Substitutions in a minibinder against a Rhodococcus DUF3558 protein

The surface this binder covers is a set of strands bordered by loops on a DUF3558 domain-containing protein from an unclassified Rhodococcus. The strands mix aromatic and aliphatic side chains with hydroxyl and acidic groups, while the loops are largely polar. The binder is an 88-residue minibinder. All structures and binding effects described here are computed estimates, and none has been tested by experiment.

Target sequence: MLTGGCSTGVAGTPVAELWDPCTIPSEAIEAAGVDPTVVDVRSVGLEDNKWRYCTFRQDWFYLTVLSTGNSLDEIRSSQNARQIVDWPIEGRTAISYFEENATTGLSCFTSFEVAQGAVEFEVSRAGDARSTGDACELSRSIADALNHAVPQ

Starting binder sequence: QPLVEQKGNRLILNSPASKLTDEQKEEMRSNLREIIAGAEAVLEVNEEGNFVIRPEGDDDDEDAKLKLSKSQQLRAIYPVIYYRELAQ

Here is the predicted structure of the unmutated complex.
Amino acid sequence: MLTGGCSTGVAGTPVAELWDPCTIPSEAIEAAGVDPTVVDVRSVGLEDNKWRYCTFRQDWFYLTVLSTGNSLDEIRSSQNARQIVDWPIEGRTAISYFEENATTGLSCFTSFEVAQGAVEFEVSRAGDARSTGDACELSRSIADALNHAVPQ
Amino acid sequence: QPLVEQKGNRLILNSPASKLTDEQKEEMRSNLREIIAGAEAVLEVNEEGNFVIRPEGDDDDEDAKLKLSKSQQLRAIYPVIYYRELAQ
């Protein structure tokens, strides 16, 4: 029954109608090697926030899964995205890339094309981590592991 | 109370700063400054002791727009989470 939700998925999808990444089952998050305790979820009330997200912490890194109405093409056009490559995931169009700031750290993303726009897996080193792995490899491997939990 | 709150053109980082040591506060300040480096933004502390990120320039320019990249916004949240956990 279609009873009043806007479900078009066209440009301008309201942030409240985006898929909620916090609905990924805890057991799937854990199977991907991440503590399933949700440590943050951003309110949809932030005026200039165009995404819905769920944040997890494991050892030296944070994982944030983001749902956005922005298309993969819009993400590719971002002036902050670096070393964009196609990421081979069965049944998906996806890219891997990172964003760097002027002086400090990287946010490594693996981004899936979905009907509503895109879903991204961001991995960042926690602020005072002494020992780290490869954040971009983690982003890609976590995205691979969670592919089945993300809507088409 | 969300961990990060947008109020007008400011991001307020709702951290239990009153429970942090001076060394922890300075570490958080240094991390946040590095995260916003290169953006036209400045880091302040409000009367409640919370860090605030606002547009560079005159403090009373409410028309100025805060410009942070997606990664800068995400990375600003992570210190708030970390230091909240330390305060508990």

At the start, the binder meets the target mainly through helix 2, which presents K70, S71, Q73, L74, R75, I77, Y78, I81 and Y82. Each design is made from the best one so far, the incumbent, and compared with it. Substitutions are always in the binder.

1. L74D and Y82D put aspartates on helix 2, and predicted affinity is far lower. In the incumbent, binder L74 rests against target T64, L66, F109 and E122, and binder Y82 against target D128. The variant has no reliable placement. Both new charges would lie near target acids, and one replaces a hydrophobic contact, so either could be responsible.

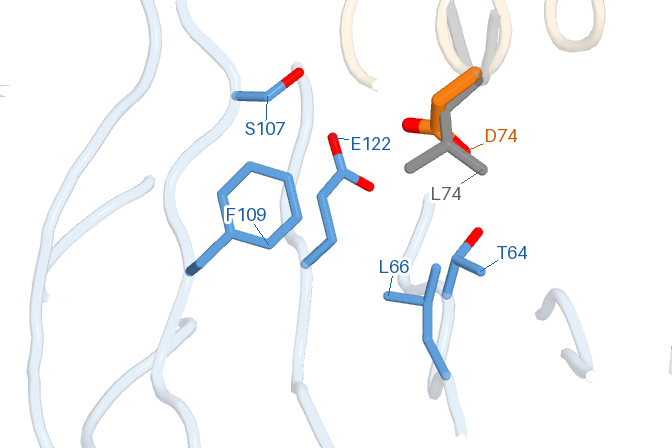
L74D, overlaid on the incumbent's pose near target T64, L66, F109 and E122, with the old side chain gray, the new one orange and target residues blue. Here and below, any dashes link polar atoms that lie close in one sampled model; some don't hold up in repeat predictions, and the text doesn't count them.

2. With Y82K alone, computed binding is about the same. The tyrosine's contact with target D128 gives way to a lysine that only grazes target Y62. The ring at this end of helix 2 therefore seems dispensable, but lysine brings no advantage and is not kept.

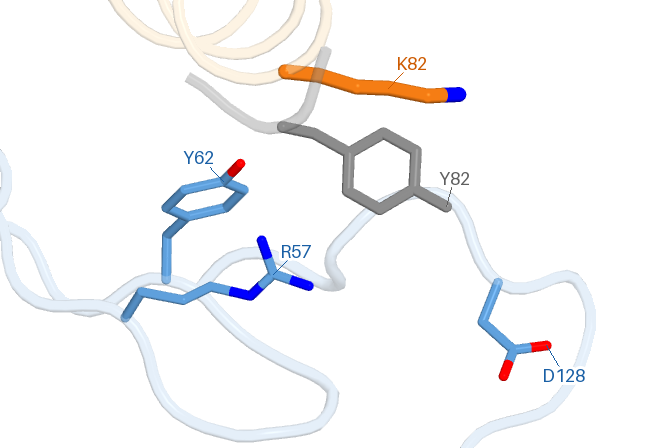
Y82K beside target R57, Y62 and D128.

3. Combining E27R in helix 1 with K70L in helix 2 sends computed binding far down. Binder E27 has no lasting target contact, whereas binder K70 lies against target W51 and F109, hydrogen-bonds to Y97 and forms a salt bridge with E120. Leucine can make neither polar interaction, which may be why no dependable bound arrangement emerges, though E27R could contribute.

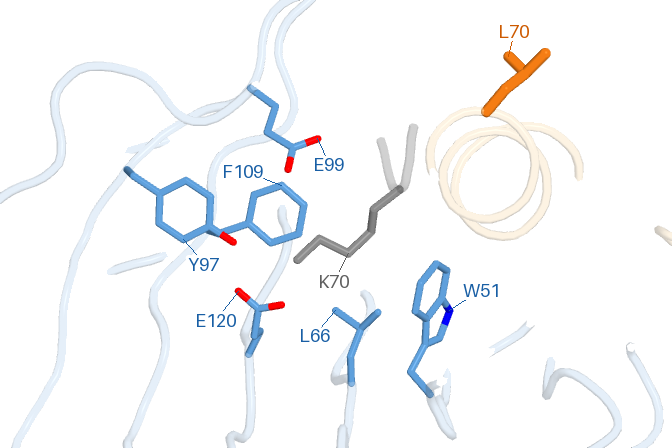
K70L, overlaid on the incumbent's pose among target W51, Y97, F109 and E120.

4. S69T and Q73K together give higher predicted affinity. In the loop before helix 2, binder S69 only brushes target N80 and E99, but threonine sits against N80 and hydrogen-bonds to E99. On the helix, position 73 trades target W51 for V44 and L46. The binder shifts, bringing its L11 onto target V44 and its K70 and L74 onto target L46, while K70 leaves target F109. Closer engagement of the loops may explain the gain, which belongs to the pair. This design becomes the incumbent.

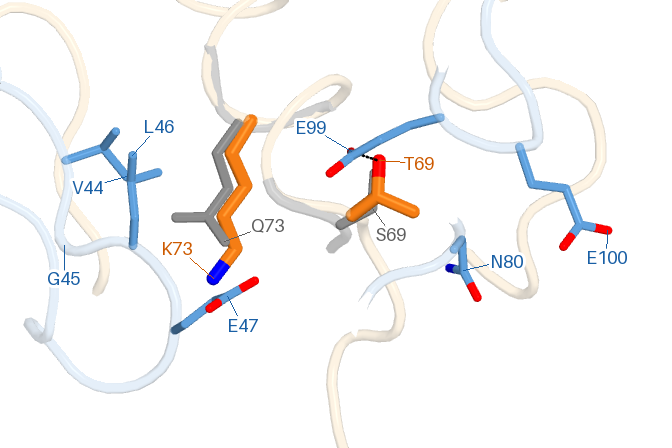
Q73K and S69T with target V44, L46, N80 and E99.

5. L74V and I77A shorten side chains on helix 2, and computed binding goes down. Valine keeps target Y53 and T64 but no longer reaches L46, L66 or E122. Alanine gives up target S43 and V44 for a faint contact with D40. The hydrogen bond to target E122 also passes from binder Y78 to S71. The smaller residues probably leave the interface underfilled.

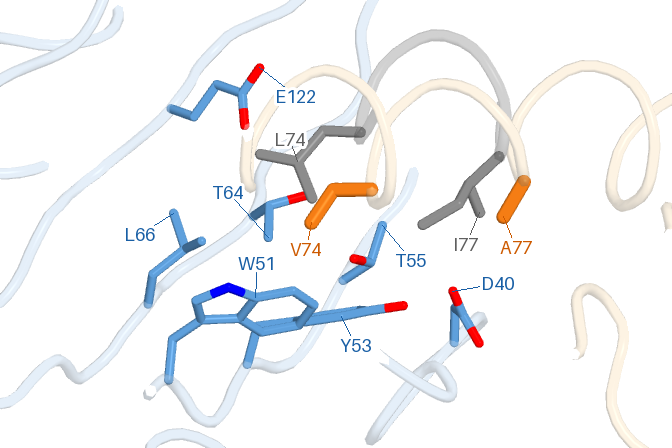
L74V and I77A facing target D40, Y53, T64, L66 and E122.

6. Predicted affinity is higher with N31Q in helix 1. Asparagine makes no persistent contact, while glutamine, one methylene longer, reaches target G127. Binder K70 also regains target F109. The added reach appears to give the binder a foothold beyond helix 2, and N31Q is carried forward.

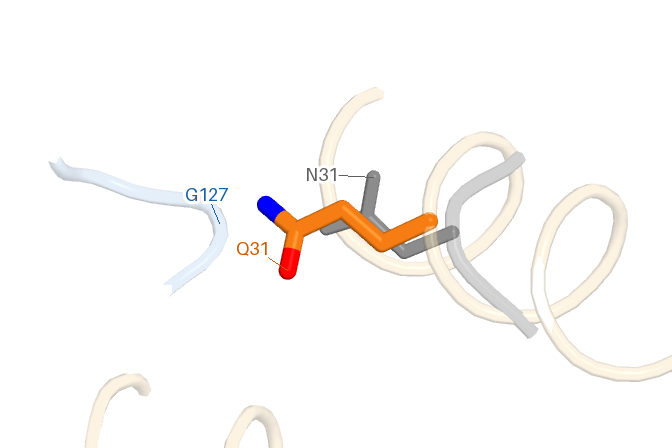
N31Q next to target G127.

7. P2V and L3M alter the N-terminal loop, and predicted affinity is lower. Position 2 loses a glancing contact with target R42, while methionine lies on target D40 as leucine does. A hydrogen bond from binder K73 to the backbone of target G45 disappears, but these small differences do not clearly explain the decline.

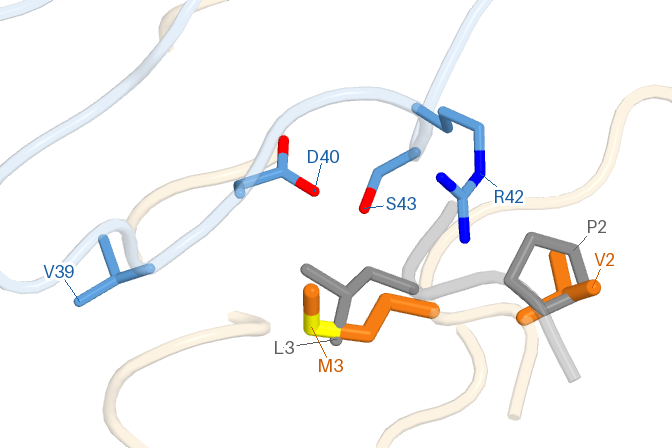
L3M and P2V near target V39, D40, R42 and S43.

8. With A39R in a loop and L74W in helix 2, computed binding goes down sharply. Arginine adds a salt bridge to target E100 where alanine has no stable contact. Tryptophan keeps target T64 but exchanges L46, L66 and E122 for V41, W51 and Y53. The bulky ring may fit poorly in leucine's place, although the substitutions are not tested separately. New contacts alone do not ensure a better design.

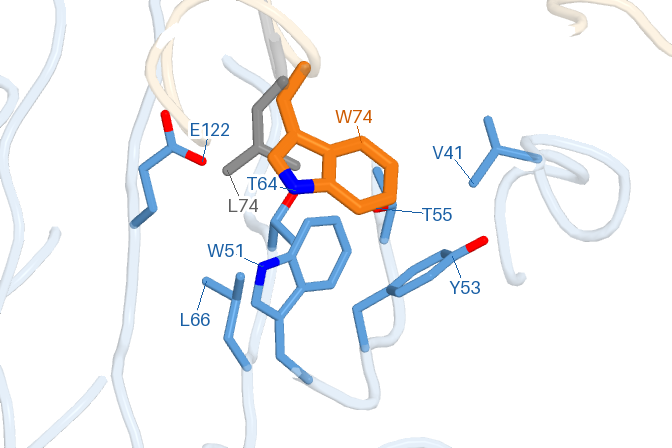
L74W among target V41, W51, Y53, T64, L66 and E122.

9. Y78A, on helix 2, makes predicted affinity much lower. The tyrosine lies against target Y62 and S124 and hydrogen-bonds to T64 and E122, whereas alanine retains only Y62. This single substitution shows that the side chain matters, probably because its ring both covers surface and delivers a hydroxyl to polar partners on the strands.

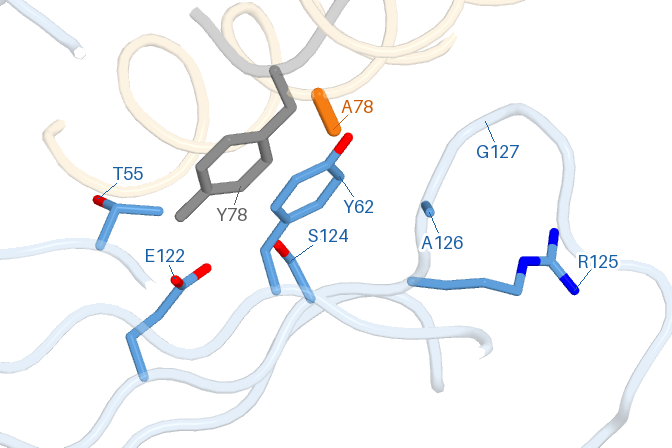
Y78A with target T55, Y62, E122 and S124.

10. The loop substitutions L3P and T69V bring computed binding down steeply. In the incumbent, binder L3 touches target D40, and binder T69 contacts target N80 and hydrogen-bonds to E99. The variant cannot be placed with confidence. Valine resembles threonine in shape but lacks its hydroxyl, and proline restricts the backbone, so both are plausible causes.

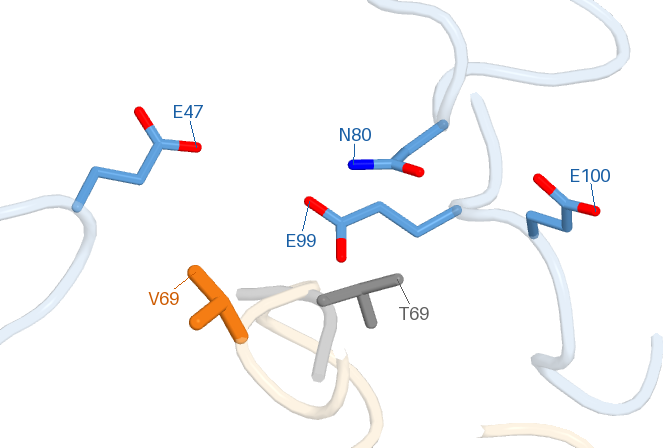
T69V, overlaid on the incumbent's pose near target N80, E99 and E100.

11. A37E leaves predicted affinity essentially unchanged. This loop alanine only skims target N101, and glutamate finds no steady partner. The charge presumably stays in solvent, and the incumbent stands.

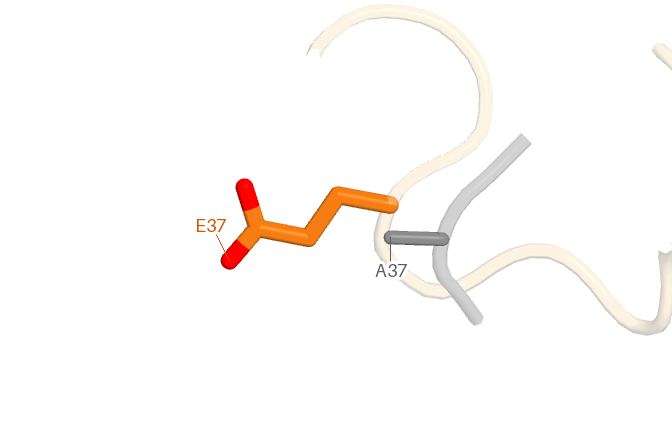
A37E, with no target residue close enough to be drawn.

12. Pairing A37H with Y78V gives far lower predicted affinity. Histidine, like alanine, hardly meets target N101. Valine contacts target Y62 and A126 but lacks the tyrosine's hydrogen bonds to T64 and E122. Binder K70 also loses a salt bridge to target E99, and binder K73 its bond to target G45. Given design 9, removal of the tyrosine is the likelier cause.

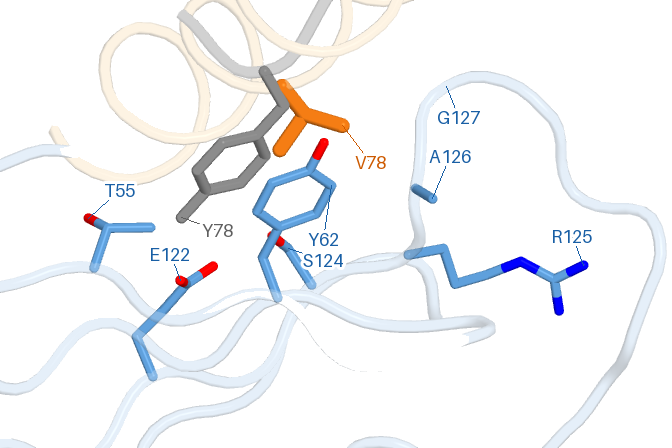
Y78V beside target Y62, E122, S124 and A126.

13. K7S in strand 1 and K70Q in helix 2 take computed binding a long way down. Binder K7 has no regular target partner, but binder K70 forms salt bridges with target E99 and E120 alongside its contacts with W51, Y97 and F109. The variant's position on the target is uncertain. Glutamine is polar but neutral, so this result and design 3 suggest that the charge matters, though neither changes K70 alone.

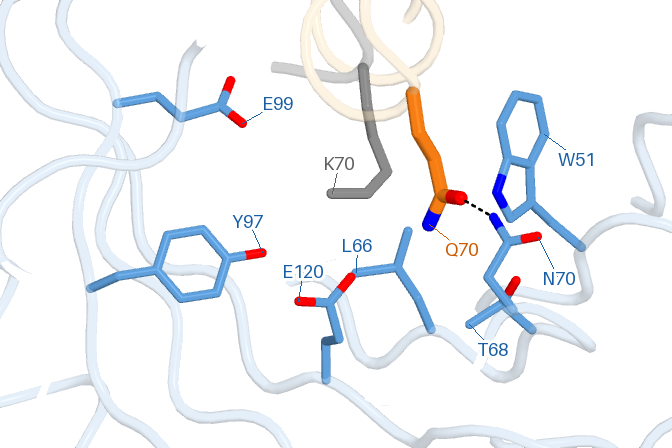
K70Q among target W51, Y97, E99 and E120.

14. Predicted affinity is much lower with S71Q on helix 2. Serine nestles against target E99 and F109, with a backbone hydrogen bond to E99. Glutamine still hydrogen-bonds to E99, but the binder moves: its Q31 leaves target G127, and its T69 and K70 lose their polar links to target E99. There seems to be too little room for the longer side chain.

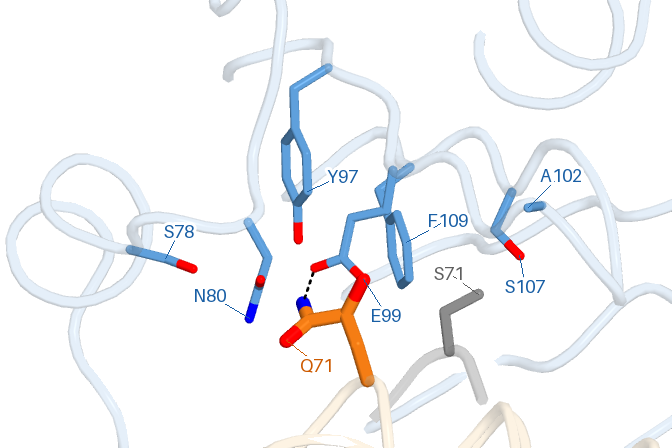
S71Q near target Y97, E99, S107 and F109.

15. Q72L, also on helix 2, drives computed binding far down. Glutamine makes only marginal contact with target E99 and N101, yet the leucine variant has no convincing bound position. A hydrophobic group may be unwelcome beside this polar loop, but the contacts do not account for so large an effect.

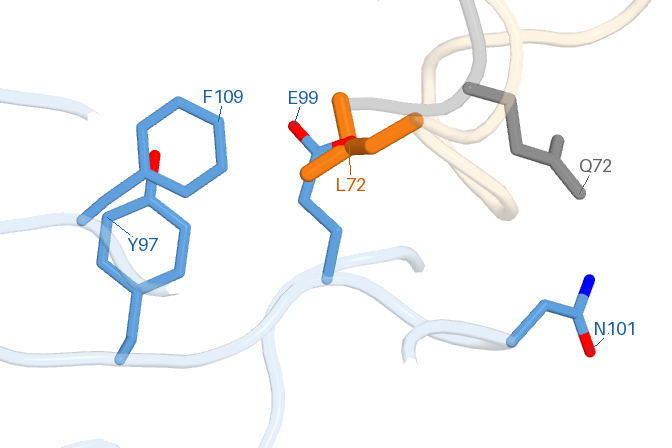
Q72L, overlaid on the incumbent's pose near target Y97, E99, N101 and F109.

16. With V4I in strand 1 and A64V in a loop, computed binding goes up. Position 4 exchanges its contact with target V44 for a light touch on L46, and position 64 has no steady contact before or after. Elsewhere, binder Q6 gains target E47, and binder K73 and L74 gain target W51. The K70 salt bridge to target E99, the K73 bond to target G45 and the L74 contact with target T64 are lost, so these appear nonessential. The benefit may come indirectly from how the binder settles, and both substitutions are kept.

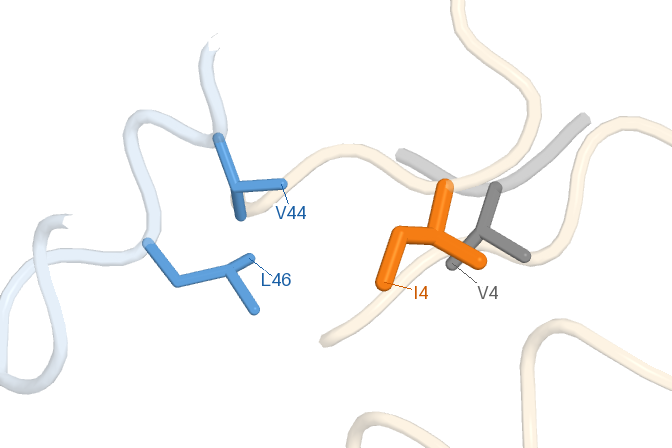
V4I beside target V44 and L46.

Design 16 is the best overall. It carries V4I, N31Q, A64V, S69T and Q73K, its interface is modeled with confidence, and its predicted affinity is far higher than that of the starting binder.

Final binder sequence: QPLIEQKGNRLILNSPASKLTDEQKEEMRSQLREIIAGAEAVLEVNEEGNFVIRPEGDDDDEDVKLKLTKSQKLRAIYPVIYYRELAQ

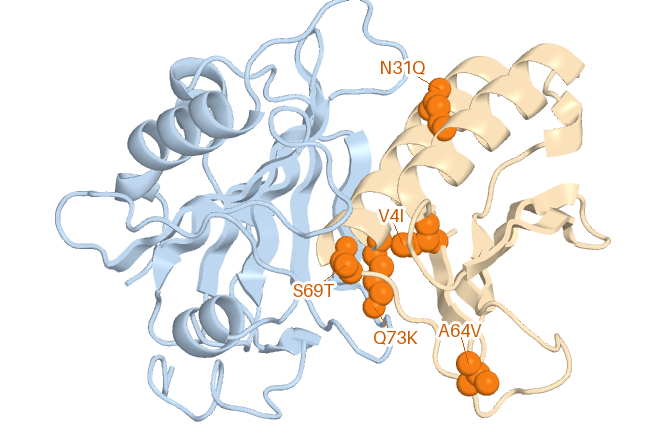
The final complex, with the target pale blue, the binder pale orange and side chains that differ from the start as orange spheres.

Against this target, the predictions favor a helix that matches both the hydrophobic and the polar groups of the strands. Binder position 70 suits a lysine, lying along target W51 and F109 and reaching Y97 and E120. Position 71 suits a small serine beside target E99, and position 74 a medium-sized leucine against target W51, L66, F109 and E122. Position 78 suits a tyrosine that hydrogen-bonds to target T64 and E122. Around this core, the predictions favor binder Q31 against target G127, along with the binder pairs T69 with K73 and I4 with V64.

Binder positions 37 and 82 tolerate glutamate and lysine, respectively, without benefit. The clearest changes to avoid are shrinking Y78, enlarging S71 and replacing Q72 with leucine. Paired substitutions also argue against neutralizing K70, removing the T69 hydroxyl, trimming I77, or making L74 charged, smaller or much bulkier.